Side-chain changes in a minibinder against a bacterial Cys-tRNA deacylase

The target is the bacterial Cys-tRNA(Pro)/Cys-tRNA(Cys) deacylase, an editing enzyme that removes cysteine from charged tRNA.

Target sequence: MSRSGDKKTNAQREAEASGHPVKALTYDPRAALGGTEVAALLGEDPDAVFKTLVTQGRTGGHLVFIVPVSGELDLKRAAQAAGEKAVAMIHQRELLPLTGYVHGGCSPLGMRRPFPTFIDETALLYDQVFFSGGRRGLQLRMSPEHLAQLADARFCDLLCRR

The binder is a helical protein of 67 residues.

Starting sequence: SEEIVEFYKSLVPGQKFKSRPEFFFALAETPEFQQLQEDNGVDNLKEFKANKELANAFLKAFEELKQ

Modelled complex:
């Protein structure tokens, strides 16, 4: 497959090939440094914009958690959802070799291989959610149900309370 | 449906909310909301969303209480 003519990410290709409604949105990655800033730049509800977090369980297996950019992953809830005694965030340098994505561009779709994937259930309070399209400056919009089907993900309670 | 909207609002008197998750979490802490979910066979947020009467009232109440 030629790389020189292909501008779409694995995530965008997977989402568009699924037959589910999907929208791609672009933004200048130099204009926003974090997820809440991206939401503000695009005029999006920050609680409908999701970040993809890669963790490692006590058993050594990797696990993917999808939570609002405005919130924090509760590691105890994450461990419970995954059936692990504990989970921890991977080091940032591990992200690219594990997923094929760089920091700030990690999509829940199109990773190098499948990992158990969990979505915070507050996504179900929205008809449409936003998440990285697999590179900085690219978002995808899908219903949370279609995202979960495509990522083979389960909805669960993942957020820290304040 | 307006009865449910007013019910939700009565559980969080004087409060305004920045987001749907914040509002949902505030309701979920109340025993009255928990009883309503139990009475309607709702055990999780997926089932809550599928119950159009409860879910539509939630969205309407949020629009009236959002900051």
């Amino acid at each position: 497959m030629s790389r020189s003519g292909d501008k779409k990410t694995n995530a965008q290709r997977e989402a568009e090939a699924s037959g589910h409604p999907v929208k791609a949105l672009t933004y200048d990655p130099r204009a926003a440094l974090g997820g809440t800033e991206v939401a503000a730049l695009l005029g999006e509800d920050p609680d409908a914009v999701f970040k993809t977090l890669v963790t490692q369980g006590r058993t050594g297996g990797h696990l993917v958690f999808i939570v609002p950019v405005s919130g924090e992953l509760d590691l105890k809830r994450a461990a419970q959802a995954a059936g692990e005694k504990a989970v921890a965030m991977i080091h940032q340098r591990e992200l690219l070799p594990l997923t094929g994505y760089v920091h700030g561009g990690c999509s829940p779709l199109g990773m190098r291989r499948p990992f158990p994937t969990f979505i915070d259930e507050t996504a179900l309070l929205y008809d449409q959610v936003f998440f990285s399209g697999g590179r900085r400056g690219l978002q995808l919009r899908m219903s949370p149900e279609h995202l979960a089907q495509l990522a083979d993900a389960r909805f669960c309670d993942l957020l820290c309370r304040r | 449906s307006e009865e449910i909207v007013e019910f939700y609002k009565s559980l969080v008197p004087g409060q305004k909310f920045k987001s749907r998750p914040e509002f949902f979490f505030a309701l979920a802490e109340t025993p009255e909301f928990q009883q309503l979910q139990e009475d309607n066979g709702v055990d999780n947020l997926k089932e809550f969303k599928a119950n159009k009467e409860l879910a539509n009232a939630f969205l309407k109440a949020f629009e009236e209480l959002k900051q």

The site on the target combines helical residues (D47, E121, T122, L124, L125, P144, E145) with loop residues (Y126, D127, D157, L159, R161), mixing nonpolar and charged side chains. All structures and binding effects described here, however plausible, are computed rather than measured. Each mutant is made from, and compared with, the parent sequence, meaning the best design so far. Mutations always refer to the binder.

1. A change is made to the binder: F24Y. The predicted outcome for binding is essentially no change. In helix 2, tyrosine rests against target L125 just as phenylalanine does, and the added hydroxyl finds no partner on the target. The parent sequence is kept.

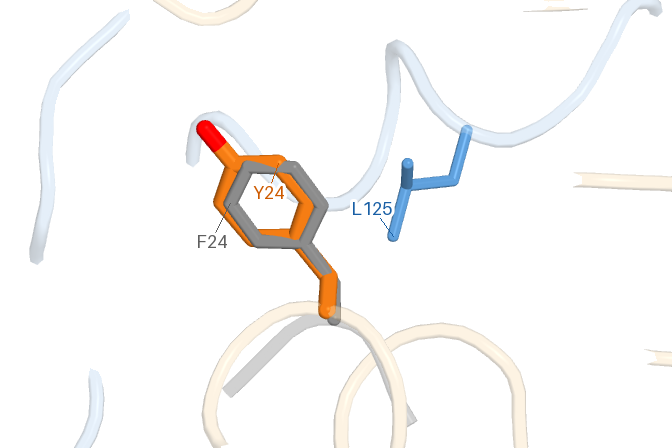
F24Y beside target L125, with the old side chain gray, the new one orange and the target's residues blue. The close-ups each come from a single predicted structure, whose polar contacts are dashed; the discussion ignores those that don't recur across predictions.

2. With L45K and K49N, the modelled hold on the target loosens greatly. In the parent, binder L45 in helix 4 lies against target E121, L124 and L125, while binder K49 touches L124, hydrogen-bonds to the Y126 backbone and forms a salt bridge with E145. The mutant has no reliable placement. Charging a nonpolar contact and removing the salt bridge could each be costly, but their effects cannot be separated.

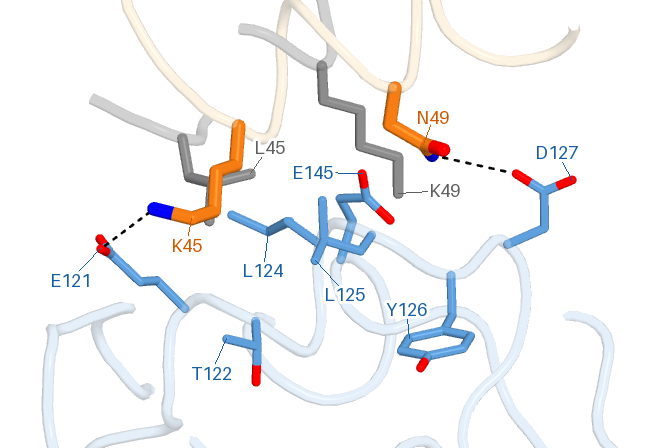
L45K and K49N, with target E121, L124, L125, Y126 and E145.

3. R20V with F24I yields a binder predicted to grip less firmly than the parent. Both sit in helix 2. Arginine lies along target L125 and Y126 and hydrogen-bonds to the L125 backbone; valine instead meets D47, bonding through its own backbone. Isoleucine gives up L125 and only grazes T122. The binder shifts, and its P21 trades target D47, T122 and L125 for L159. New helix 4 contacts apparently do not compensate.

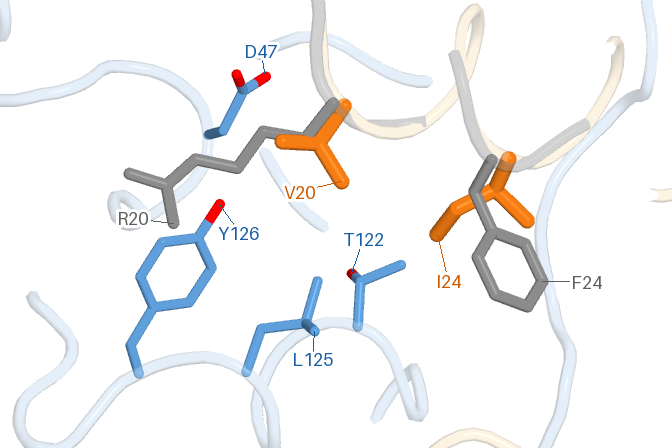
R20V and F24I, the old binder laid onto the new pose, with target D47, T122, L125 and Y126.

4. The mutation K46E leaves computed binding about the same. Lysine in helix 4 only brushes target L124, whereas glutamate settles against L124 and F155. Extra contact evidently need not bring a benefit, and the mutation is not retained.

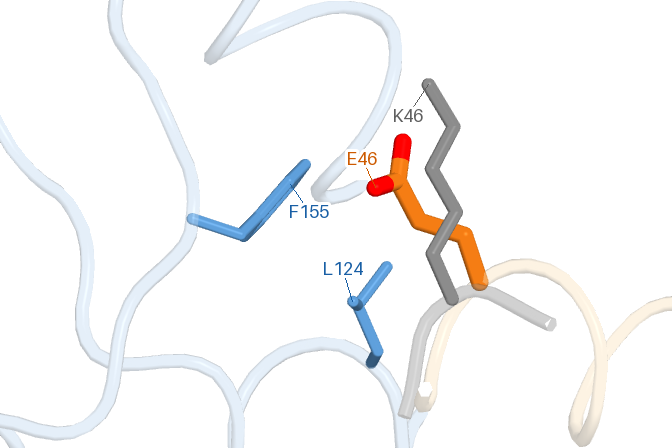
K46E, with target L124 and F155.

5. With D43V, the predicted hold tightens greatly. Neither aspartate nor valine at this loop position makes steady contact with the target, so contacts do not explain the gain. Valine might favor a useful shape of the loop preceding helix 4, or losing a negative charge might suit this largely acidic site. This mutant becomes the parent sequence.

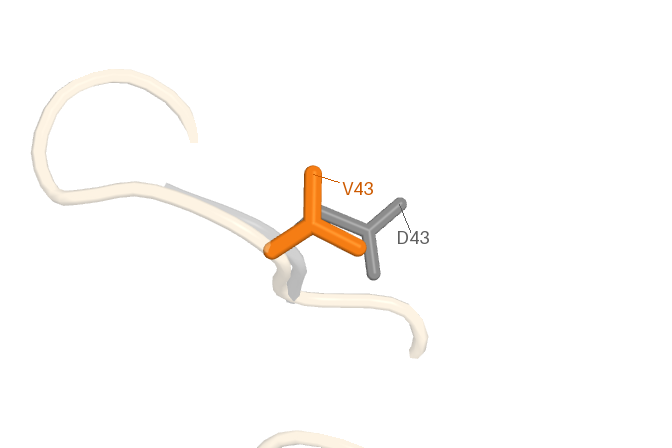
D43V, with no target residue near enough to be drawn.

6. R20W with F25L yields a binder expected to grip far less firmly. In the parent, binder R20 bonds to the target's L125 backbone, and binder F25, also in helix 2, lies against target T122 and R161. The mutant cannot be placed with confidence. Tryptophan cannot reproduce arginine's flexible reach and leucine lacks a broad ring, so either could contribute.

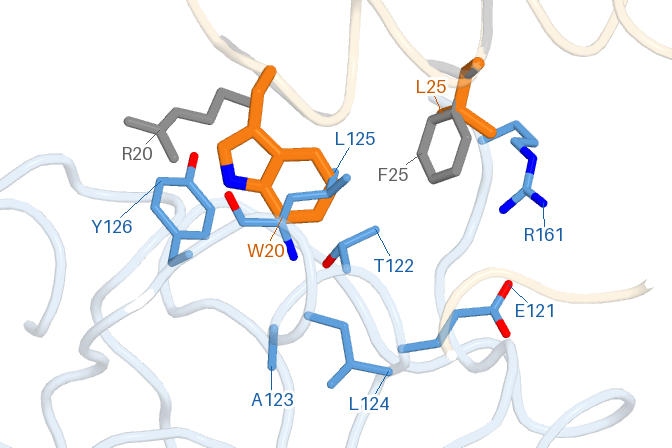
R20W and F25L, the mutant laid onto the earlier pose, with target T122, L125, Y126 and R161.

7. Two changes are made: F24Y and A28K. The predicted outcome is an improvement. Residue 24 stays against target L125. Alanine at 28, in helix 2, has no lasting contact, but lysine reaches salt bridges with target E121 and D157, despite the like charge of target R161 nearby. Because F24Y alone is neutral in mutant 1, these bridges are the likely source of the gain. Both mutations join D43V in the parent sequence.

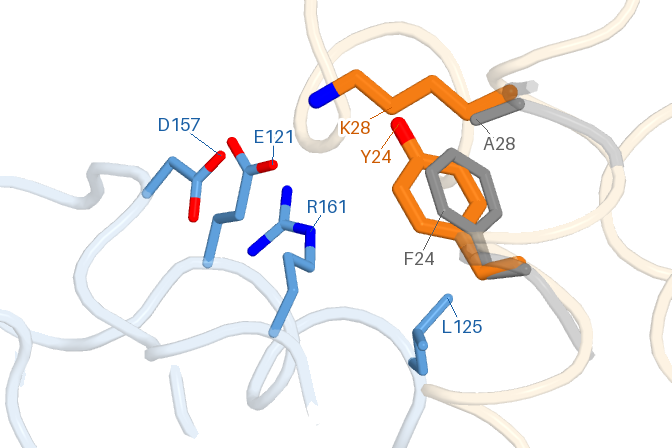
A28K and F24Y, with target E121, L125, D157 and R161.

8. With F25L and K49E, the computed hold loosens sharply. The parent's F25 covers target T122, L159 and R161, and its K49 pairs with target E145 and bonds to the Y126 backbone. No dependable pose emerges for the mutant. Glutamate would face E145 with a like charge, but its share of the loss cannot be told from that of F25L.

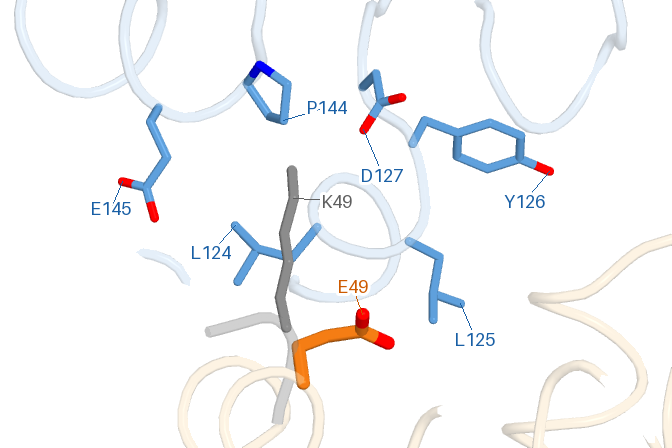
K49E, with target L124, Y126, D127 and E145.

9. F25L alone yields a binder predicted to grip far less firmly. Leucine loses target T122 and L159 and scarcely reaches R161. Polar contacts appear elsewhere, including a salt bridge from binder E29 to target R161, without rescuing the design. Hydrophobic character alone thus seems insufficient; this patch appears to need the reach and flat face of the ring.

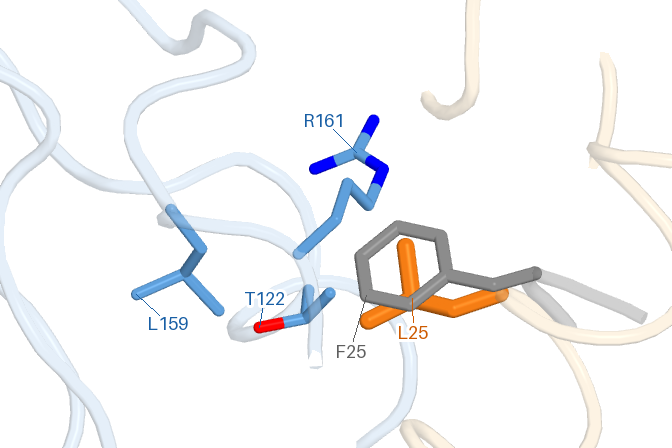
F25L, with target T122, L159 and R161.

10. The binder receives F25K and Q37L. The modelled outcome is a steep decline, with no trustworthy pose. Lysine replaces the ring that covers target T122, L159 and R161, and would bring positive charge toward that arginine. Binder Q37, in helix 3, has no steady target contact in the parent. The result fits a need for the ring, although Q37L is not tested separately.

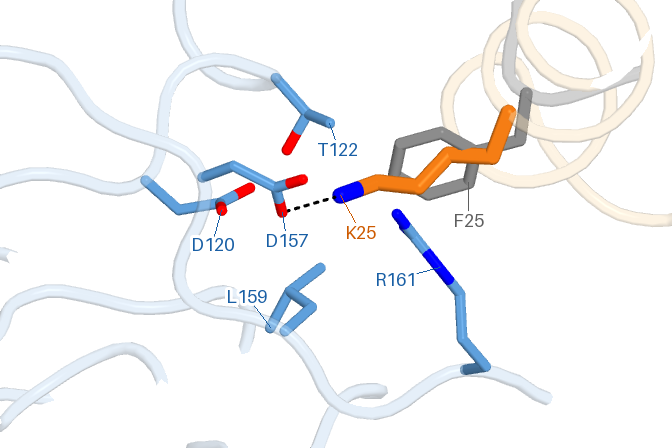
F25K, with target T122, D157, L159 and R161.

11. With R20K, the predicted hold loosens. Lysine keeps the charge and still lies along target L125 and Y126, but the hydrogen bond to the L125 backbone disappears. Binder F25 also loses target L159, while binder S19 and K49 gain hydrogen bonds. Arginine's longer side chain and guanidinium group may seat helix 2 in a way that charge alone cannot.

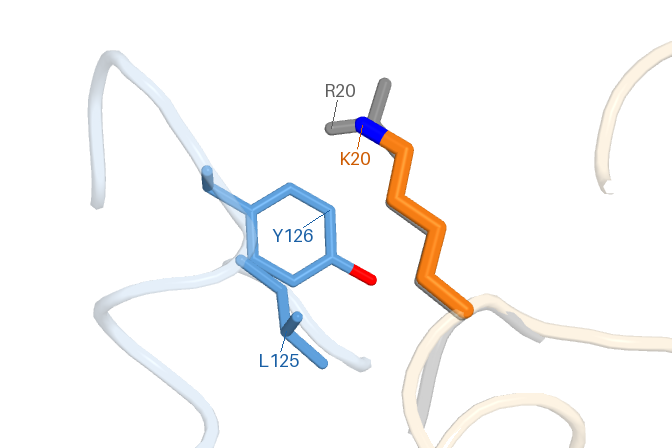
R20K, with target L125 and Y126.

12. F23L with K46E yields a binder whose computed grip is far weaker. Glutamate again meets target L124 and F155, as in mutant 4, where it is neutral in an earlier parent. Suspicion therefore falls on F23L, although neither residue at this helix 2 position steadily touches the target. Contacts offer no explanation; the phenylalanine may support the binder's own fold.

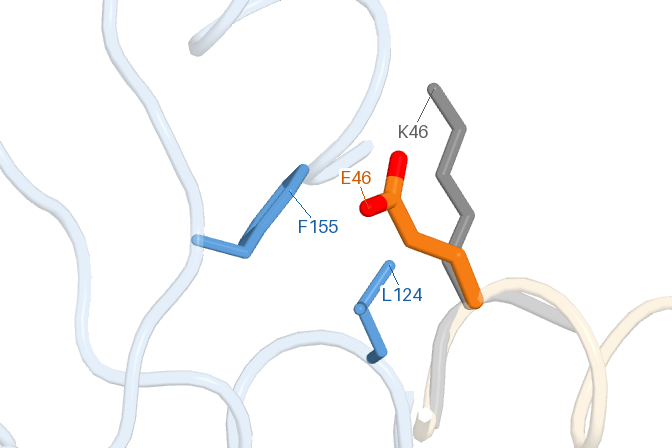
K46E, with target L124 and F155.

13. A change is made in helix 2: E29K. Predicted binding stays about level. Neither side chain holds a steady contact with the target, so this charge reversal, next door to binder K28, appears to matter little. The parent sequence stands.

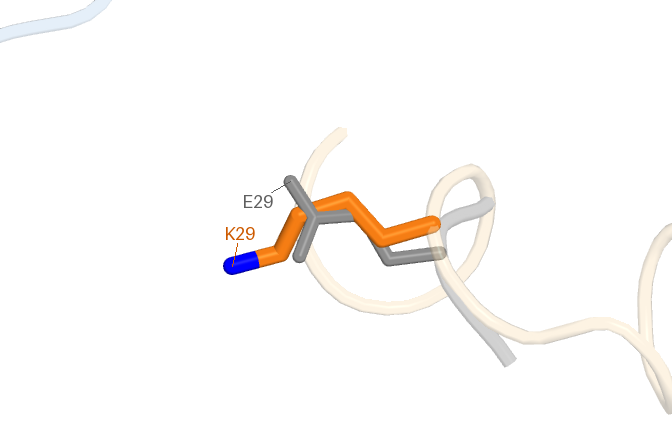
E29K, with no target residue within drawing range.

14. With F58Y, the hold is expected to loosen. Both rings, projecting from helix 5, touch target L125, so the contacts do not account for the loss. The hydroxyl may be poorly accommodated in nonpolar surroundings here, although the same substitution is tolerated at binder position 24.

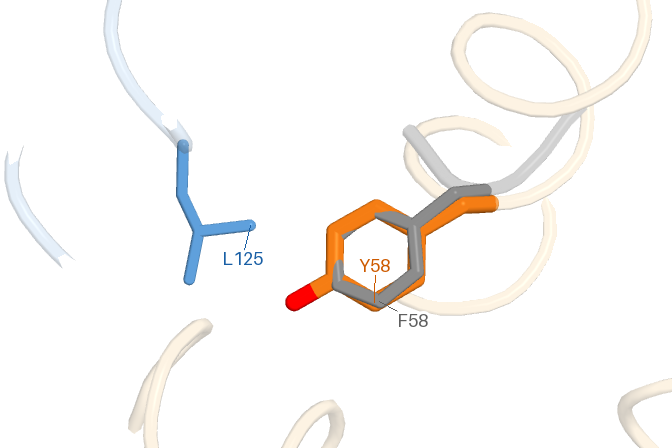
F58Y, with target L125.

15. F25L with E38K yields a binder predicted to grip much less firmly. Leucine keeps target R161 but loses T122 and L159, and binder E29 again pairs with R161. Position 38, in helix 3, makes no steady contact with either charge. The loss resembles that of F25L alone, and E38K brings no evident rescue.

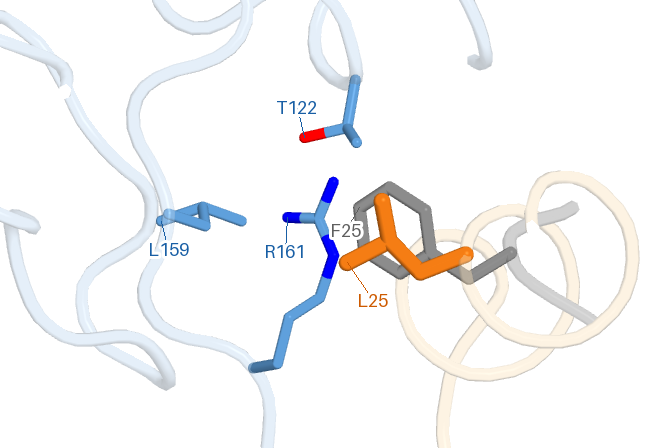
F25L, with target T122, L159 and R161.

16. The next changes are S19F and L45I. The computed outcome is a large decline. Serine, in the loop before helix 2, touches target D47; phenylalanine lies on L125 instead. Isoleucine keeps target L124 and L125 but loses E121. The binder shifts, its R20 losing both L125 and Y126, which a new hydrogen bond from binder Y24 to target E121 does not offset. Either added bulk or altered branching might displace it.

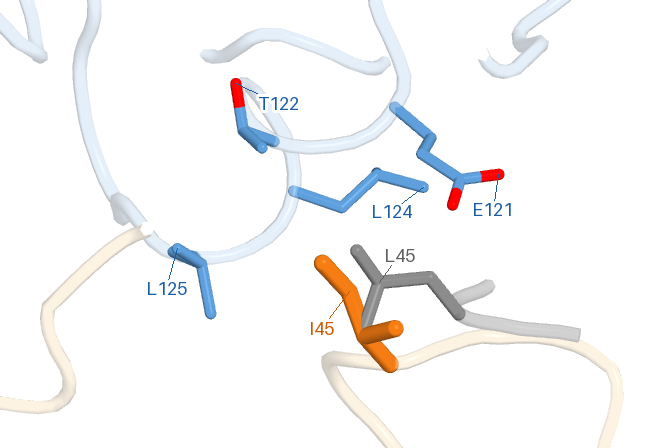
L45I, with target E121, T122, L124 and L125.

17. With R20N and K46R, the modelled hold loosens considerably. Asparagine preserves the contacts with target L125 and Y126, including the backbone hydrogen bond, and arginine at 46 touches target F155 and bonds to its backbone. Elsewhere, however, binder F25 loses L159, K28 loses its bridge to E121, and L45 loses L124. Neither mutation can be singled out, but keeping the bond at position 20 does not by itself preserve the wider fit.

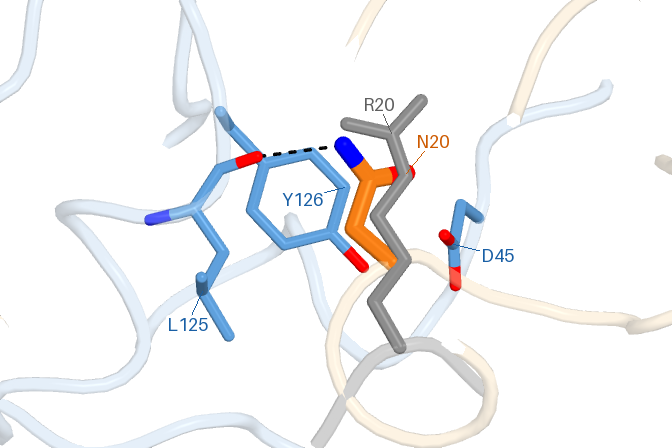
R20N, with target D45, L125 and Y126.

18. L65S yields a binder predicted to grip about as firmly as the parent. This position, near the end of helix 5, has no steady target contact as leucine or serine, consistent with its tolerating a small polar residue. The mutation is not carried forward.

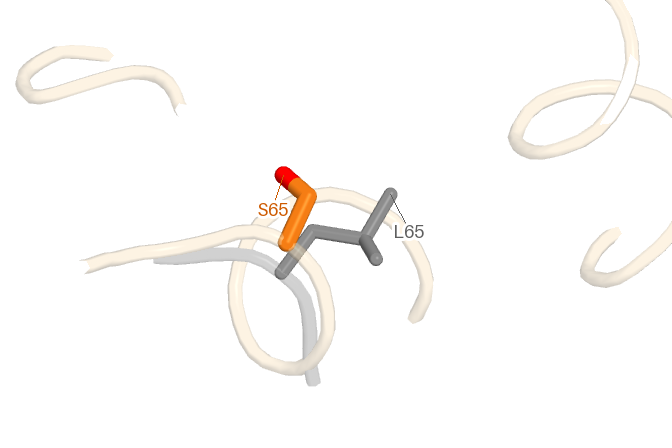
L65S, with no target residue close enough to appear.

19. The binder receives P21H and K49H. The predicted outcome is a severe decline, and the mutant's placement is uncertain. In the parent, the compact proline in helix 2 nestles against target D47, T122 and L125, where histidine may be too bulky. At 49, histidine is shorter than lysine and mostly uncharged, a poor partner for target E145. Either mutation could be responsible.

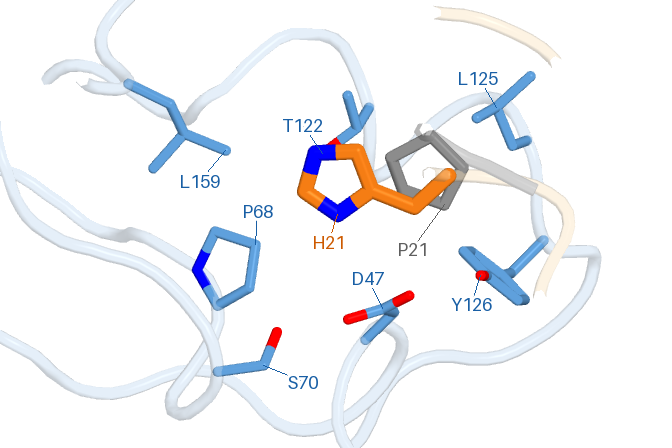
P21H, with target D47, T122, L125, Y126 and L159.

The best design overall is mutant 7, carrying F24Y, A28K and D43V. It is predicted to bind far better than the starting design, and its interface is modelled with confidence.

Final sequence: SEEIVEFYKSLVPGQKFKSRPEFYFALKETPEFQQLQEDNGVVNLKEFKANKELANAFLKAFEELKQ

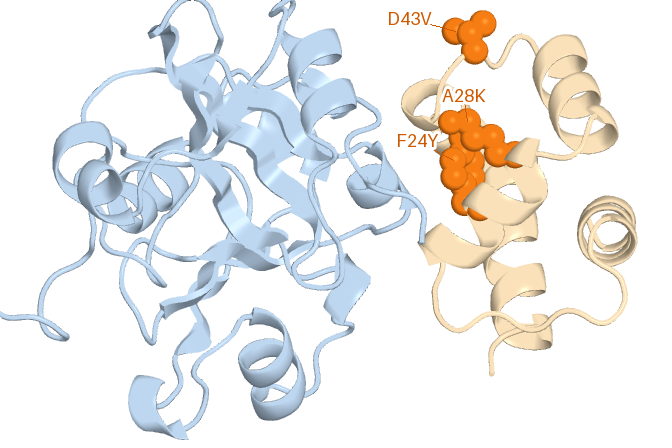
The final complex, with the target pale blue, the binder pale orange and the side chains that differ from the start as orange spheres.

The predictions favor a binder that surrounds target L125 with nonpolar surface, supplied here by P21, Y24, L45 and F58. Position 24 accepts phenylalanine or tyrosine, whereas 58 prefers phenylalanine. Phenylalanine at 25 is the clearest requirement, spanning target T122, L159 and R161; every mutant that replaces it fares far worse.

Around this center, the predictions favor long, basic side chains: arginine at 20 for the target's L125 backbone and Y126, lysine at 28 for E121 and D157, and lysine at 49 for E145 and the Y126 backbone. The case for keeping binder S19, P21, L45 and K49 rests on paired mutations and is less certain. Away from the contacts, valine is strongly favored over aspartate at 43, and F23 is probably best kept, while positions 29 and 65 tolerate the changes tried.

The changes to avoid are those that shrink the ring at 25, replace the arginine at 20, add a hydroxyl at 58 or shift the binder on its site. New contacts at the margins, such as those with target F155, bring no predicted gain in these mutants.